# Designing a minibinder for lasso peptide biosynthesis B2 protein

The target is the lasso peptide biosynthesis B2 protein from Actinomycetes.

Target sequence: MSSPIYMEHRAQLSLSERWSARLAVAAAYFIVKLKPTLLVRVLRLSVVEQGQADYTEVERIRTSVNSVSPRCAGNGCLQRSVAVMLIARFRKIPLTWKSGFRIKPFVAHAWVELNGQPVGENIDLSNFFVSLSVGDKS

Starting binder sequence: MESKEEKKYKKKAKKKLKKLYKKIKKKAKKDPSEVTEDEFKDFFIQLDYIYENGVEFDVEEMIEDVKEIMAQQ

In silico complex, binder last:
Amino acid sequence: MSSPIYMEHRAQLSLSERWSARLAVAAAYFIVKLKPTLLVRVLRLSVVEQGQADYTEVERIRTSVNSVSPRCAGNGCLQRSVAVMLIARFRKIPLTWKSGFRIKPFVAHAWVELNGQPVGENIDLSNFFVSLSVGDKS
Amino acid sequence: MESKEEKKYKKKAKKKLKKLYKKIKKKAKKDPSEVTEDEFKDFFIQLDYIYENGVEFDVEEMIEDVKEIMAQQ
Repeated sequence: MSSPIYMEHRAQLSLSERWSARLAVAAAYFIVKLKPTLLVRVLRLSVVEQGQADYTEVERIRTSVNSVSPRCAGNGCLQRSVAVMLIARFRKIPLTWKSGFRIKPFVAHAWVELNGQPVGENIDLSNFFVSLSVGDKS
Repeated sequence: MESKEEKKYKKKAKKKLKKLYKKIKKKAKKDPSEVTEDEFKDFFIQLDYIYENGVEFDVEEMIEDVKEIMAQQ
């Protein structure tokens, strides 16, 4: 006898979370079009030096961005990661922003880390060359 | 399936990456330390745009060259 399969009900986003995500996604849309020097400067200004958060909180932020933006849910990893950094700034969550790539095959990606742990990424990032890093705790 | 505008955007994205790469190579040929952090950032961020927009372009040699130049910093 197999056990019943249970589906967890996904928590709905609050109005505040949806609104915050929409604003962050809209801002990120313009920010990712800036010269890379300015893009990196905006990311550095979004860095929080002190604070505490758990992985689930950051995962929820990432989910909120994906829920309001099909681009961010799909191939728009740069816009997604910037939007997450903006929300994290307002929530006083210390994240690191990273960009990197792999060659065989070529994959480029941008993501956020909480205490060195990539948040919500479905791909193995251990073989990526990290080309840019903002907000490192060293 | 691609619109005319999408094909034009992809061509422009490739041209921009090539331009960034050539600038790095030209400076590095003279003196690798002359390549600025901003020039590396420009190239790496453009790689994200290339990938995100599904632009098919053989970037592996460019990436290896730029990585090697960075290592000479």

Every structure and binding outcome here is computed rather than measured.

## Y49K

On the binder's second helix, Y49 hydrogen-bonds to the backbone of target V32 and rests against L78. What does Y49K do to the predicted strength of the complex?

It weakens it, so the starting design remains the current lead. The variant cannot be placed reliably on the target. Losing the ring beside L78 may matter in this version of the interface, but that need not mean the position always requires one.

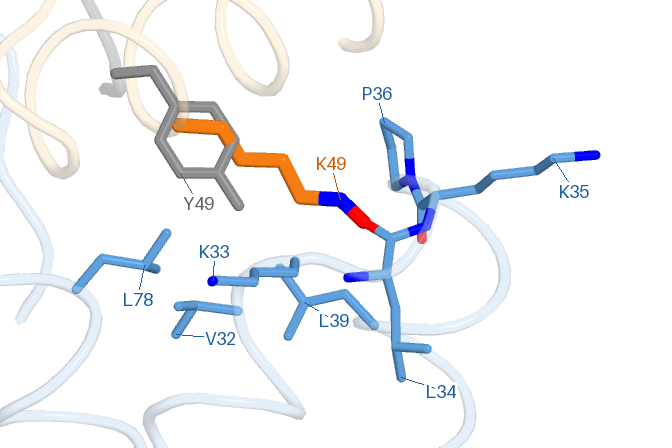
Y49K, with the old side chain gray, the new one orange and target residues, including V32, P36 and L78, blue. Throughout, dashed lines are the polar contacts of just the one model drawn; some don't hold up in repeat predictions, and the text doesn't count them.

## I63L

On the binder's third helix, I63 sits among target F101, I103 and F106. Does the I63L variant retain less predicted affinity than the current lead?

Yes, far less, and we set it aside. No dependable binding arrangement emerges. Leucine is just as large as isoleucine and similarly hydrophobic, so branching may matter in these surroundings, though there are no contacts to confirm it.

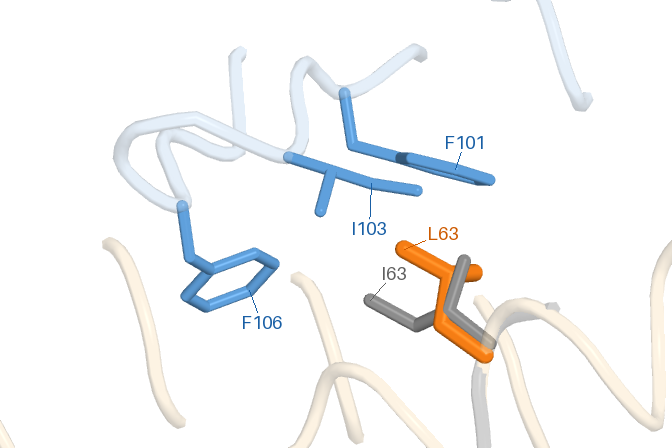
I63L overlaid on the earlier design's pose, beside target F101, I103 and F106.

## L47I

Binder L47, on the second helix, touches the rings of target F101 and F106. Would L47I be expected to bind any differently from the current lead?

Yes, much more weakly, so leucine stays. The variant's position on the target is uncertain. Isoleucine branches closer to the backbone, which could suit the helix less well or spoil the fit against those rings.

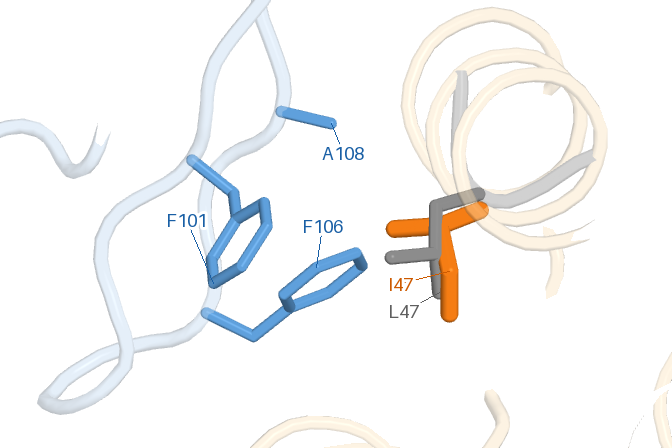
L47I overlaid on the earlier design's pose, with target F101, F106 and A108.

## E52I and V59Q

Binder E52, on the second helix, forms a salt bridge with target R71, lies against G76, C77 and L78, and hydrogen-bonds to the backbone of the latter two. Binder V59, on the third, touches target F106. What do E52I and V59Q together do to the modelled complex?

They weaken it greatly, and neither is kept. No trustworthy structure results. Isoleucine cannot make glutamate's polar bonds, and glutamine brings a polar group to a hydrophobic contact, so either mutation could be responsible.

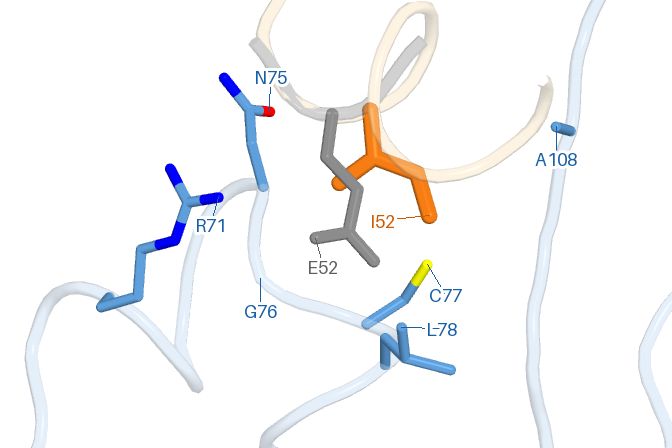
E52I overlaid on the earlier design's pose, near target R71, G76, C77 and L78.

## Y51S

The binder's Y51, on the second helix, lies across target F106, V107 and A108. Does the Y51S variant hold less predicted affinity than the current lead?

No, it holds far more and becomes the current lead. Serine still touches F106 and A108 and adds a hydrogen bond to the A108 backbone. Binder D48 also gains one to the backbone of target H109. The smaller side chain may help by letting this aspartate-bearing stretch of helix reach the target's main chain.

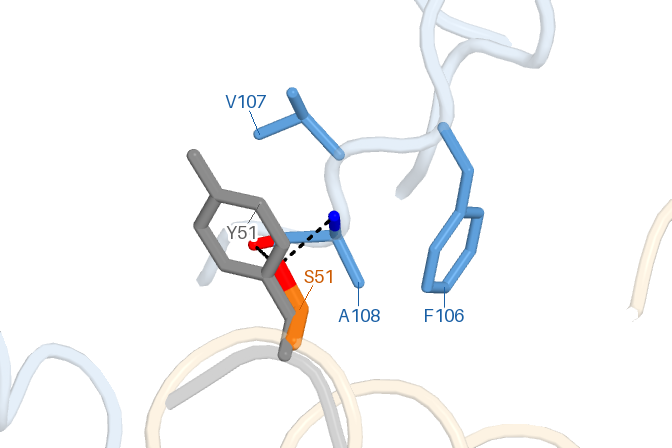
Y51S beside target F106, V107 and A108.

## D42F and E52H

Binder D42, on the second helix, touches target P36, while E52 still engages target R71 and the backbone of C77 and L78. Would D42F with E52H change the predicted binding?

Yes, it becomes much weaker, and both are discarded. The new contacts cannot be read with confidence. Histidine, like isoleucine, lacks the negative charge that suits R71, which points toward a need for glutamate. Each replacement came with another mutation, however, so the case is unproven.

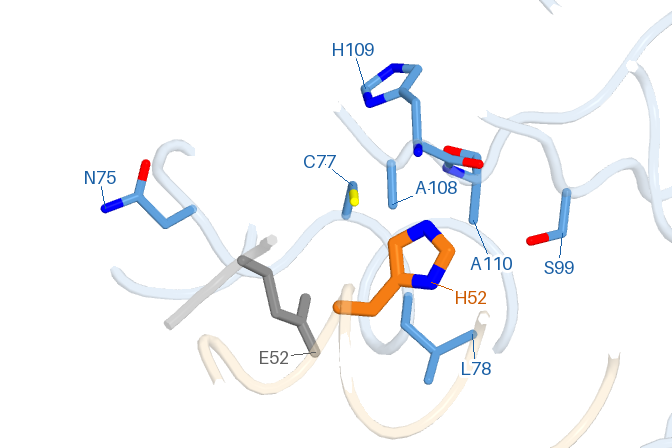
E52H with target N75, C77, L78 and A108.

## N53E

Binder N53, on the second helix, only grazes target R71. What does N53E do to the computed strength of the complex?

Nothing notable, and the current lead stands. The glutamate forms a salt bridge with R71, while binder F44 loses contact with target L132. These changes may cancel, or an arginine already paired with binder E52 may have little more to offer.

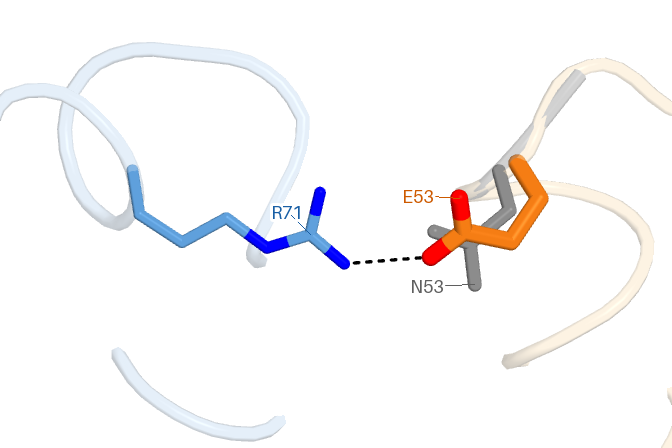
N53E next to target R71.

## D48S

On the second helix, binder D48 touches target L78 and hydrogen-bonds to S99 and the H109 backbone. Is the D48S variant predicted to retain less affinity than the current lead?

Yes, it retains less and is dropped. Serine merely brushes target S99 and A108, and binder D42 loses its contact with target P36. The short side chain probably gives up the hydrogen bonds without supplying any packing in return.

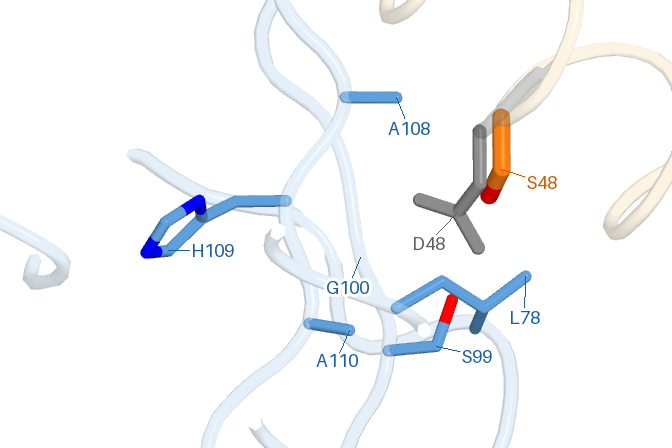
D48S among target L78, S99, A108 and H109.

## E60M

Binder E60, on the third helix, leans on I103 in a target loop. Would E60M leave the modelled binding any different?

Yes, far weaker, so glutamate stays. Methionine might seem a natural partner for isoleucine, but the variant has no reliable placement, and the contacts do not explain the loss.

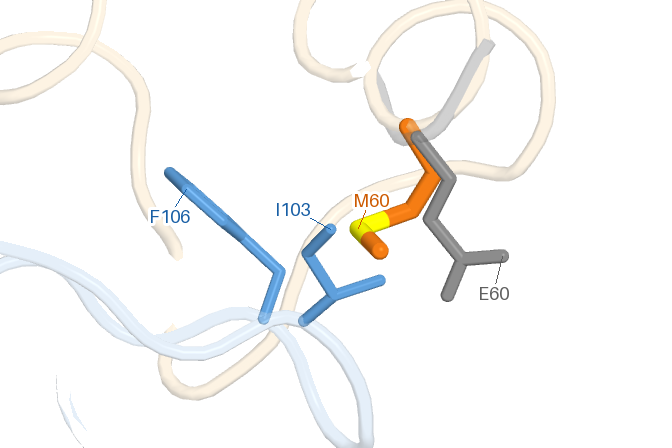
E60M overlaid on the earlier design's pose, near target I103 and F106.

## D48I

Binder D48 still touches target L78 and bonds to S99 and the H109 backbone. What does D48I do to the predicted strength of the complex?

It strengthens it greatly, and the current lead now carries Y51S and D48I. Isoleucine rests against L78 with neither hydrogen bond, and binder K41 loses contact with target L132. Why might this succeed where serine does not? Burying a charge means stripping away its water, a cost that hydrogen bonds may only partly repay. Both mutations remove the charge, but only isoleucine puts hydrophobic bulk in its place.

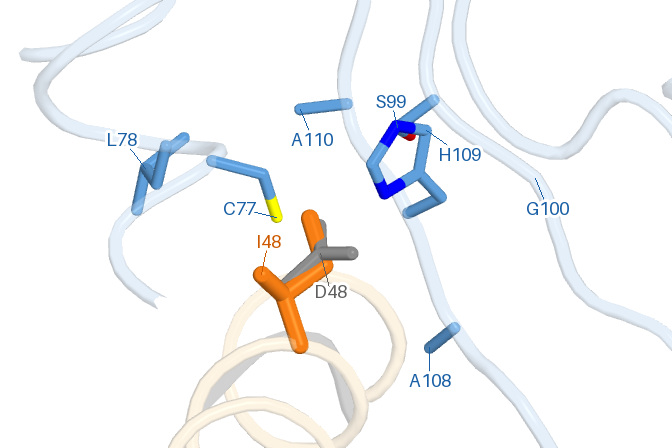
D48I among target L78, S99, A108 and H109.

## F44S and I48Y

Binder F44, on the second helix, nestles against target F101, S131 and L132, and binder I48 meets target L78. Does a design with F44S and I48Y retain less predicted affinity than the current lead?

Yes, far less, and neither is carried forward. S44 hydrogen-bonds to S131 and touches L132 but loses F101. Y48 contacts target C77, L78 and A108 and bonds to the L78 backbone, while binder E52 loses its own bond there. Binder K41 regains L132. The missing ring at 44, or competition between tyrosine and E52, could outweigh these new contacts.

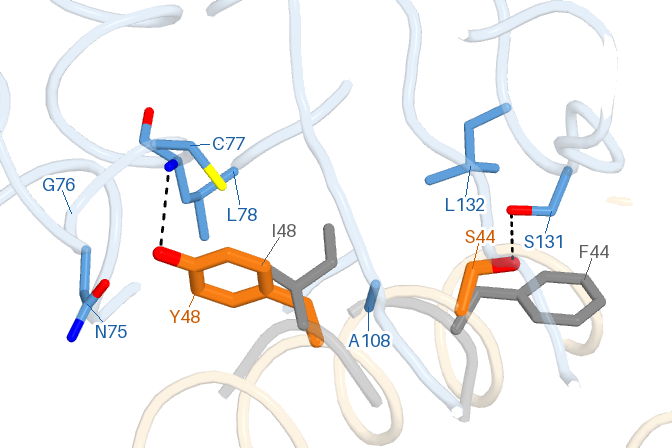
I48Y and F44S with target C77, L78, A108, S131 and L132.

## F40Y and S51Y

Binder F40, on the second helix, makes no lasting contact with the target. Binder S51 touches target F106 and A108 and bonds to the A108 backbone. Would F40Y with S51Y be expected to bind any differently?

No, essentially no differently, so the current lead is unchanged. Y40 still has no steady partner, and Y51 trades the hydrogen bond for contact with target V107. Serine's earlier advantage may have depended on aspartate at 48, although F40Y clouds the comparison.

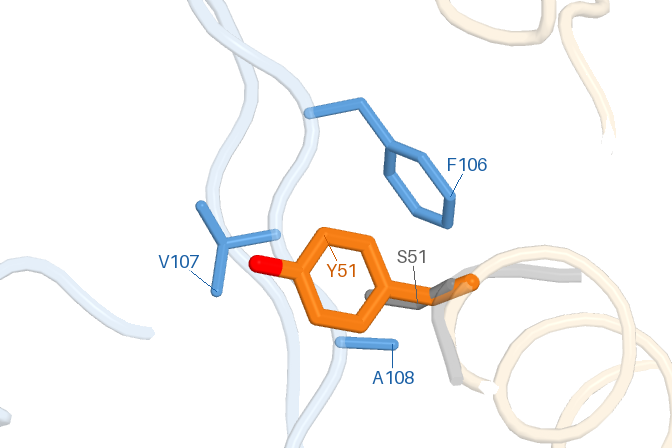
S51Y beside target F106, V107 and A108.

## S51H

Take binder S51 alone, with its backbone bond to target A108 and its contact with F106. What does S51H do to the strength of the modelled complex?

Very little, and serine stays. Histidine covers target F106, V107 and A108 as tyrosine does, without the bond. With isoleucine at 48, a ring's broader contact seems to serve about as well as serine's hydrogen bond.

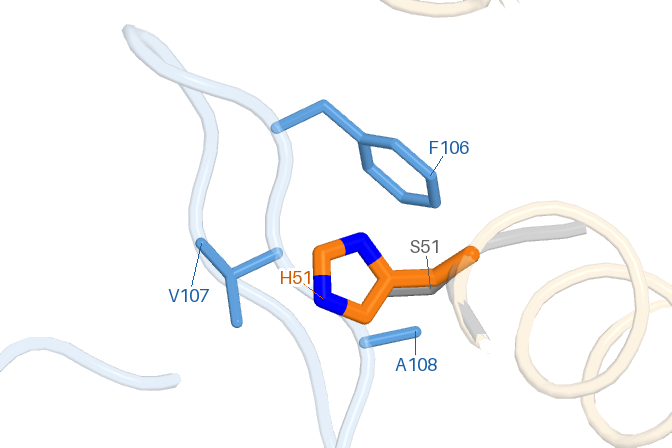
S51H beside target F106, V107 and A108.

## Y49K and I63L

Binder Y49 bonds to the backbone of target V32 and touches L78, while binder I63 meets target F101, I103 and F106. Does combining Y49K and I63L leave less predicted affinity than the current lead has?

No, it gives more, and this design becomes the current lead. Both new residues keep their predecessors' contacts, with lysine offering a hydrocarbon stem and a hydrogen-bonding tip. Binder I45, L47 and E60 gain contacts with target L78, A108 and K104, respectively, suggesting a closer fit overall. Each mutation alone harms the starting design, so the benefit may come from their pairing or from the changes at 48 and 51. Neither can take the credit alone.

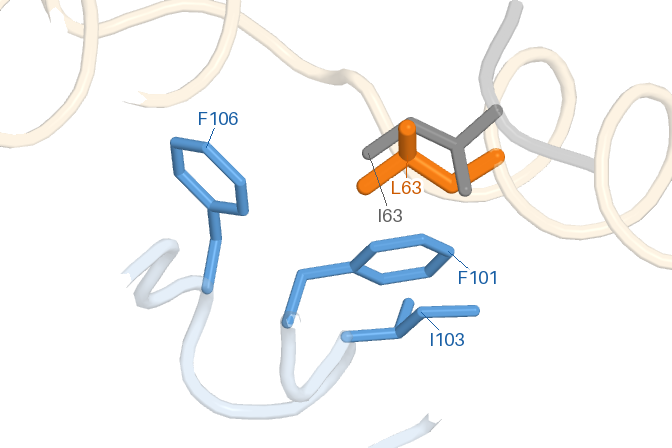
I63L among target F101, I103 and F106.

## V59K

Binder V59 rests against the ring of target F106. Would V59K alter the predicted binding?

Not appreciably, and valine is retained. Lysine also contacts F106, presumably through its hydrocarbon stem. This tolerance hints that E52I was the more damaging partner in the design with V59Q.

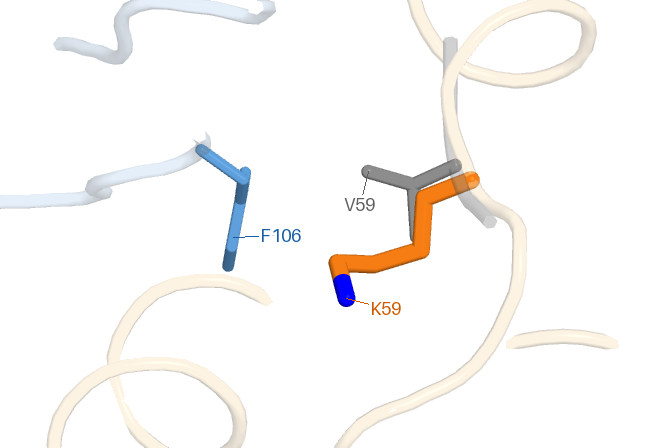
V59K next to target F106.

## K41A

Binder K41, on the second helix, touches target V40 and lies near another positive charge, target R44. What does K41A do to the computed strength of the complex?

Nothing of note, so lysine stays. Alanine only skims target P36, V40 and L132. Binder E37 gains a salt bridge with R44, while binder I50 loses contact with target F106. Better charge pairing may be offset by poorer packing.

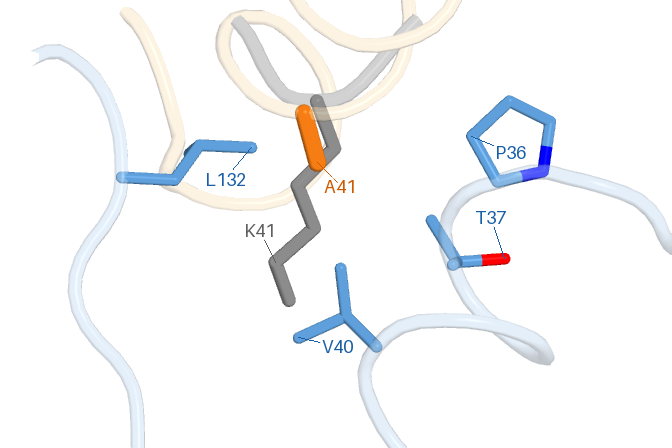
K41A with target P36, T37, V40 and L132.

## What this target wants from a binder

The best design carries D48I, Y49K, Y51S and I63L. Its modelled interface is confident, and it is predicted to bind far more strongly than the start.

Final binder sequence: MESKEEKKYKKKAKKKLKKLYKKIKKKAKKDPSEVTEDEFKDFFIQLIKISENGVEFDVEEMLEDVKEIMAQQ

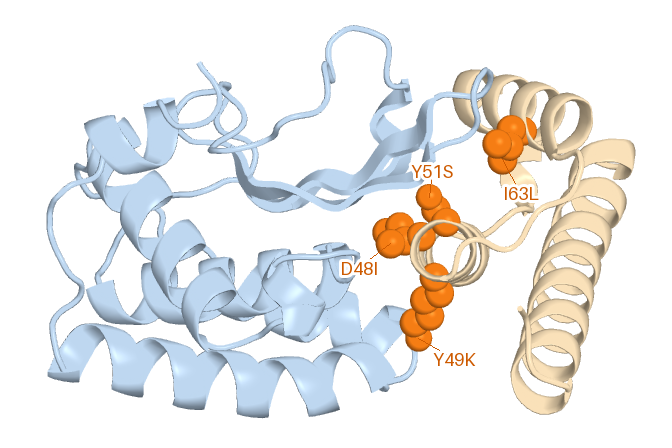
The whole final complex, with the target pale blue, the binder pale orange and side chains that differ from the start as orange spheres.

The predictions favor a hydrophobic face across the binder's second and third helices. Binder F44, L47 and L63 gather around target F101, the latter two also reaching F106, while binder I45 and I48 meet target L78. At 48 they favor isoleucine over aspartate, with serine poorer than either. Shape matters too: leucine is preferred at 47 where tested, and the choice at 63 depends on the rest of the design.

Around that face, the predictions favor keeping binder E52 for target R71 and the C77 and L78 backbone, and binder E60, which ends in a salt bridge with target K104. Both residues tried at 49 donate a hydrogen bond to the target's V32 backbone. Once I48 is present, position 51 accepts serine or a ring, and the single mutations tried at 41, 53 and 59 change little.

The predictions argue against serine at 48, isoleucine at 47 and methionine at 60. Less certainly, because these mutations came in pairs, they disfavor replacing E52, shrinking F44 or putting tyrosine at 48. They give no assured reward for an extra salt bridge or hydrogen bond, especially when hydrophobic contact is lost along the way.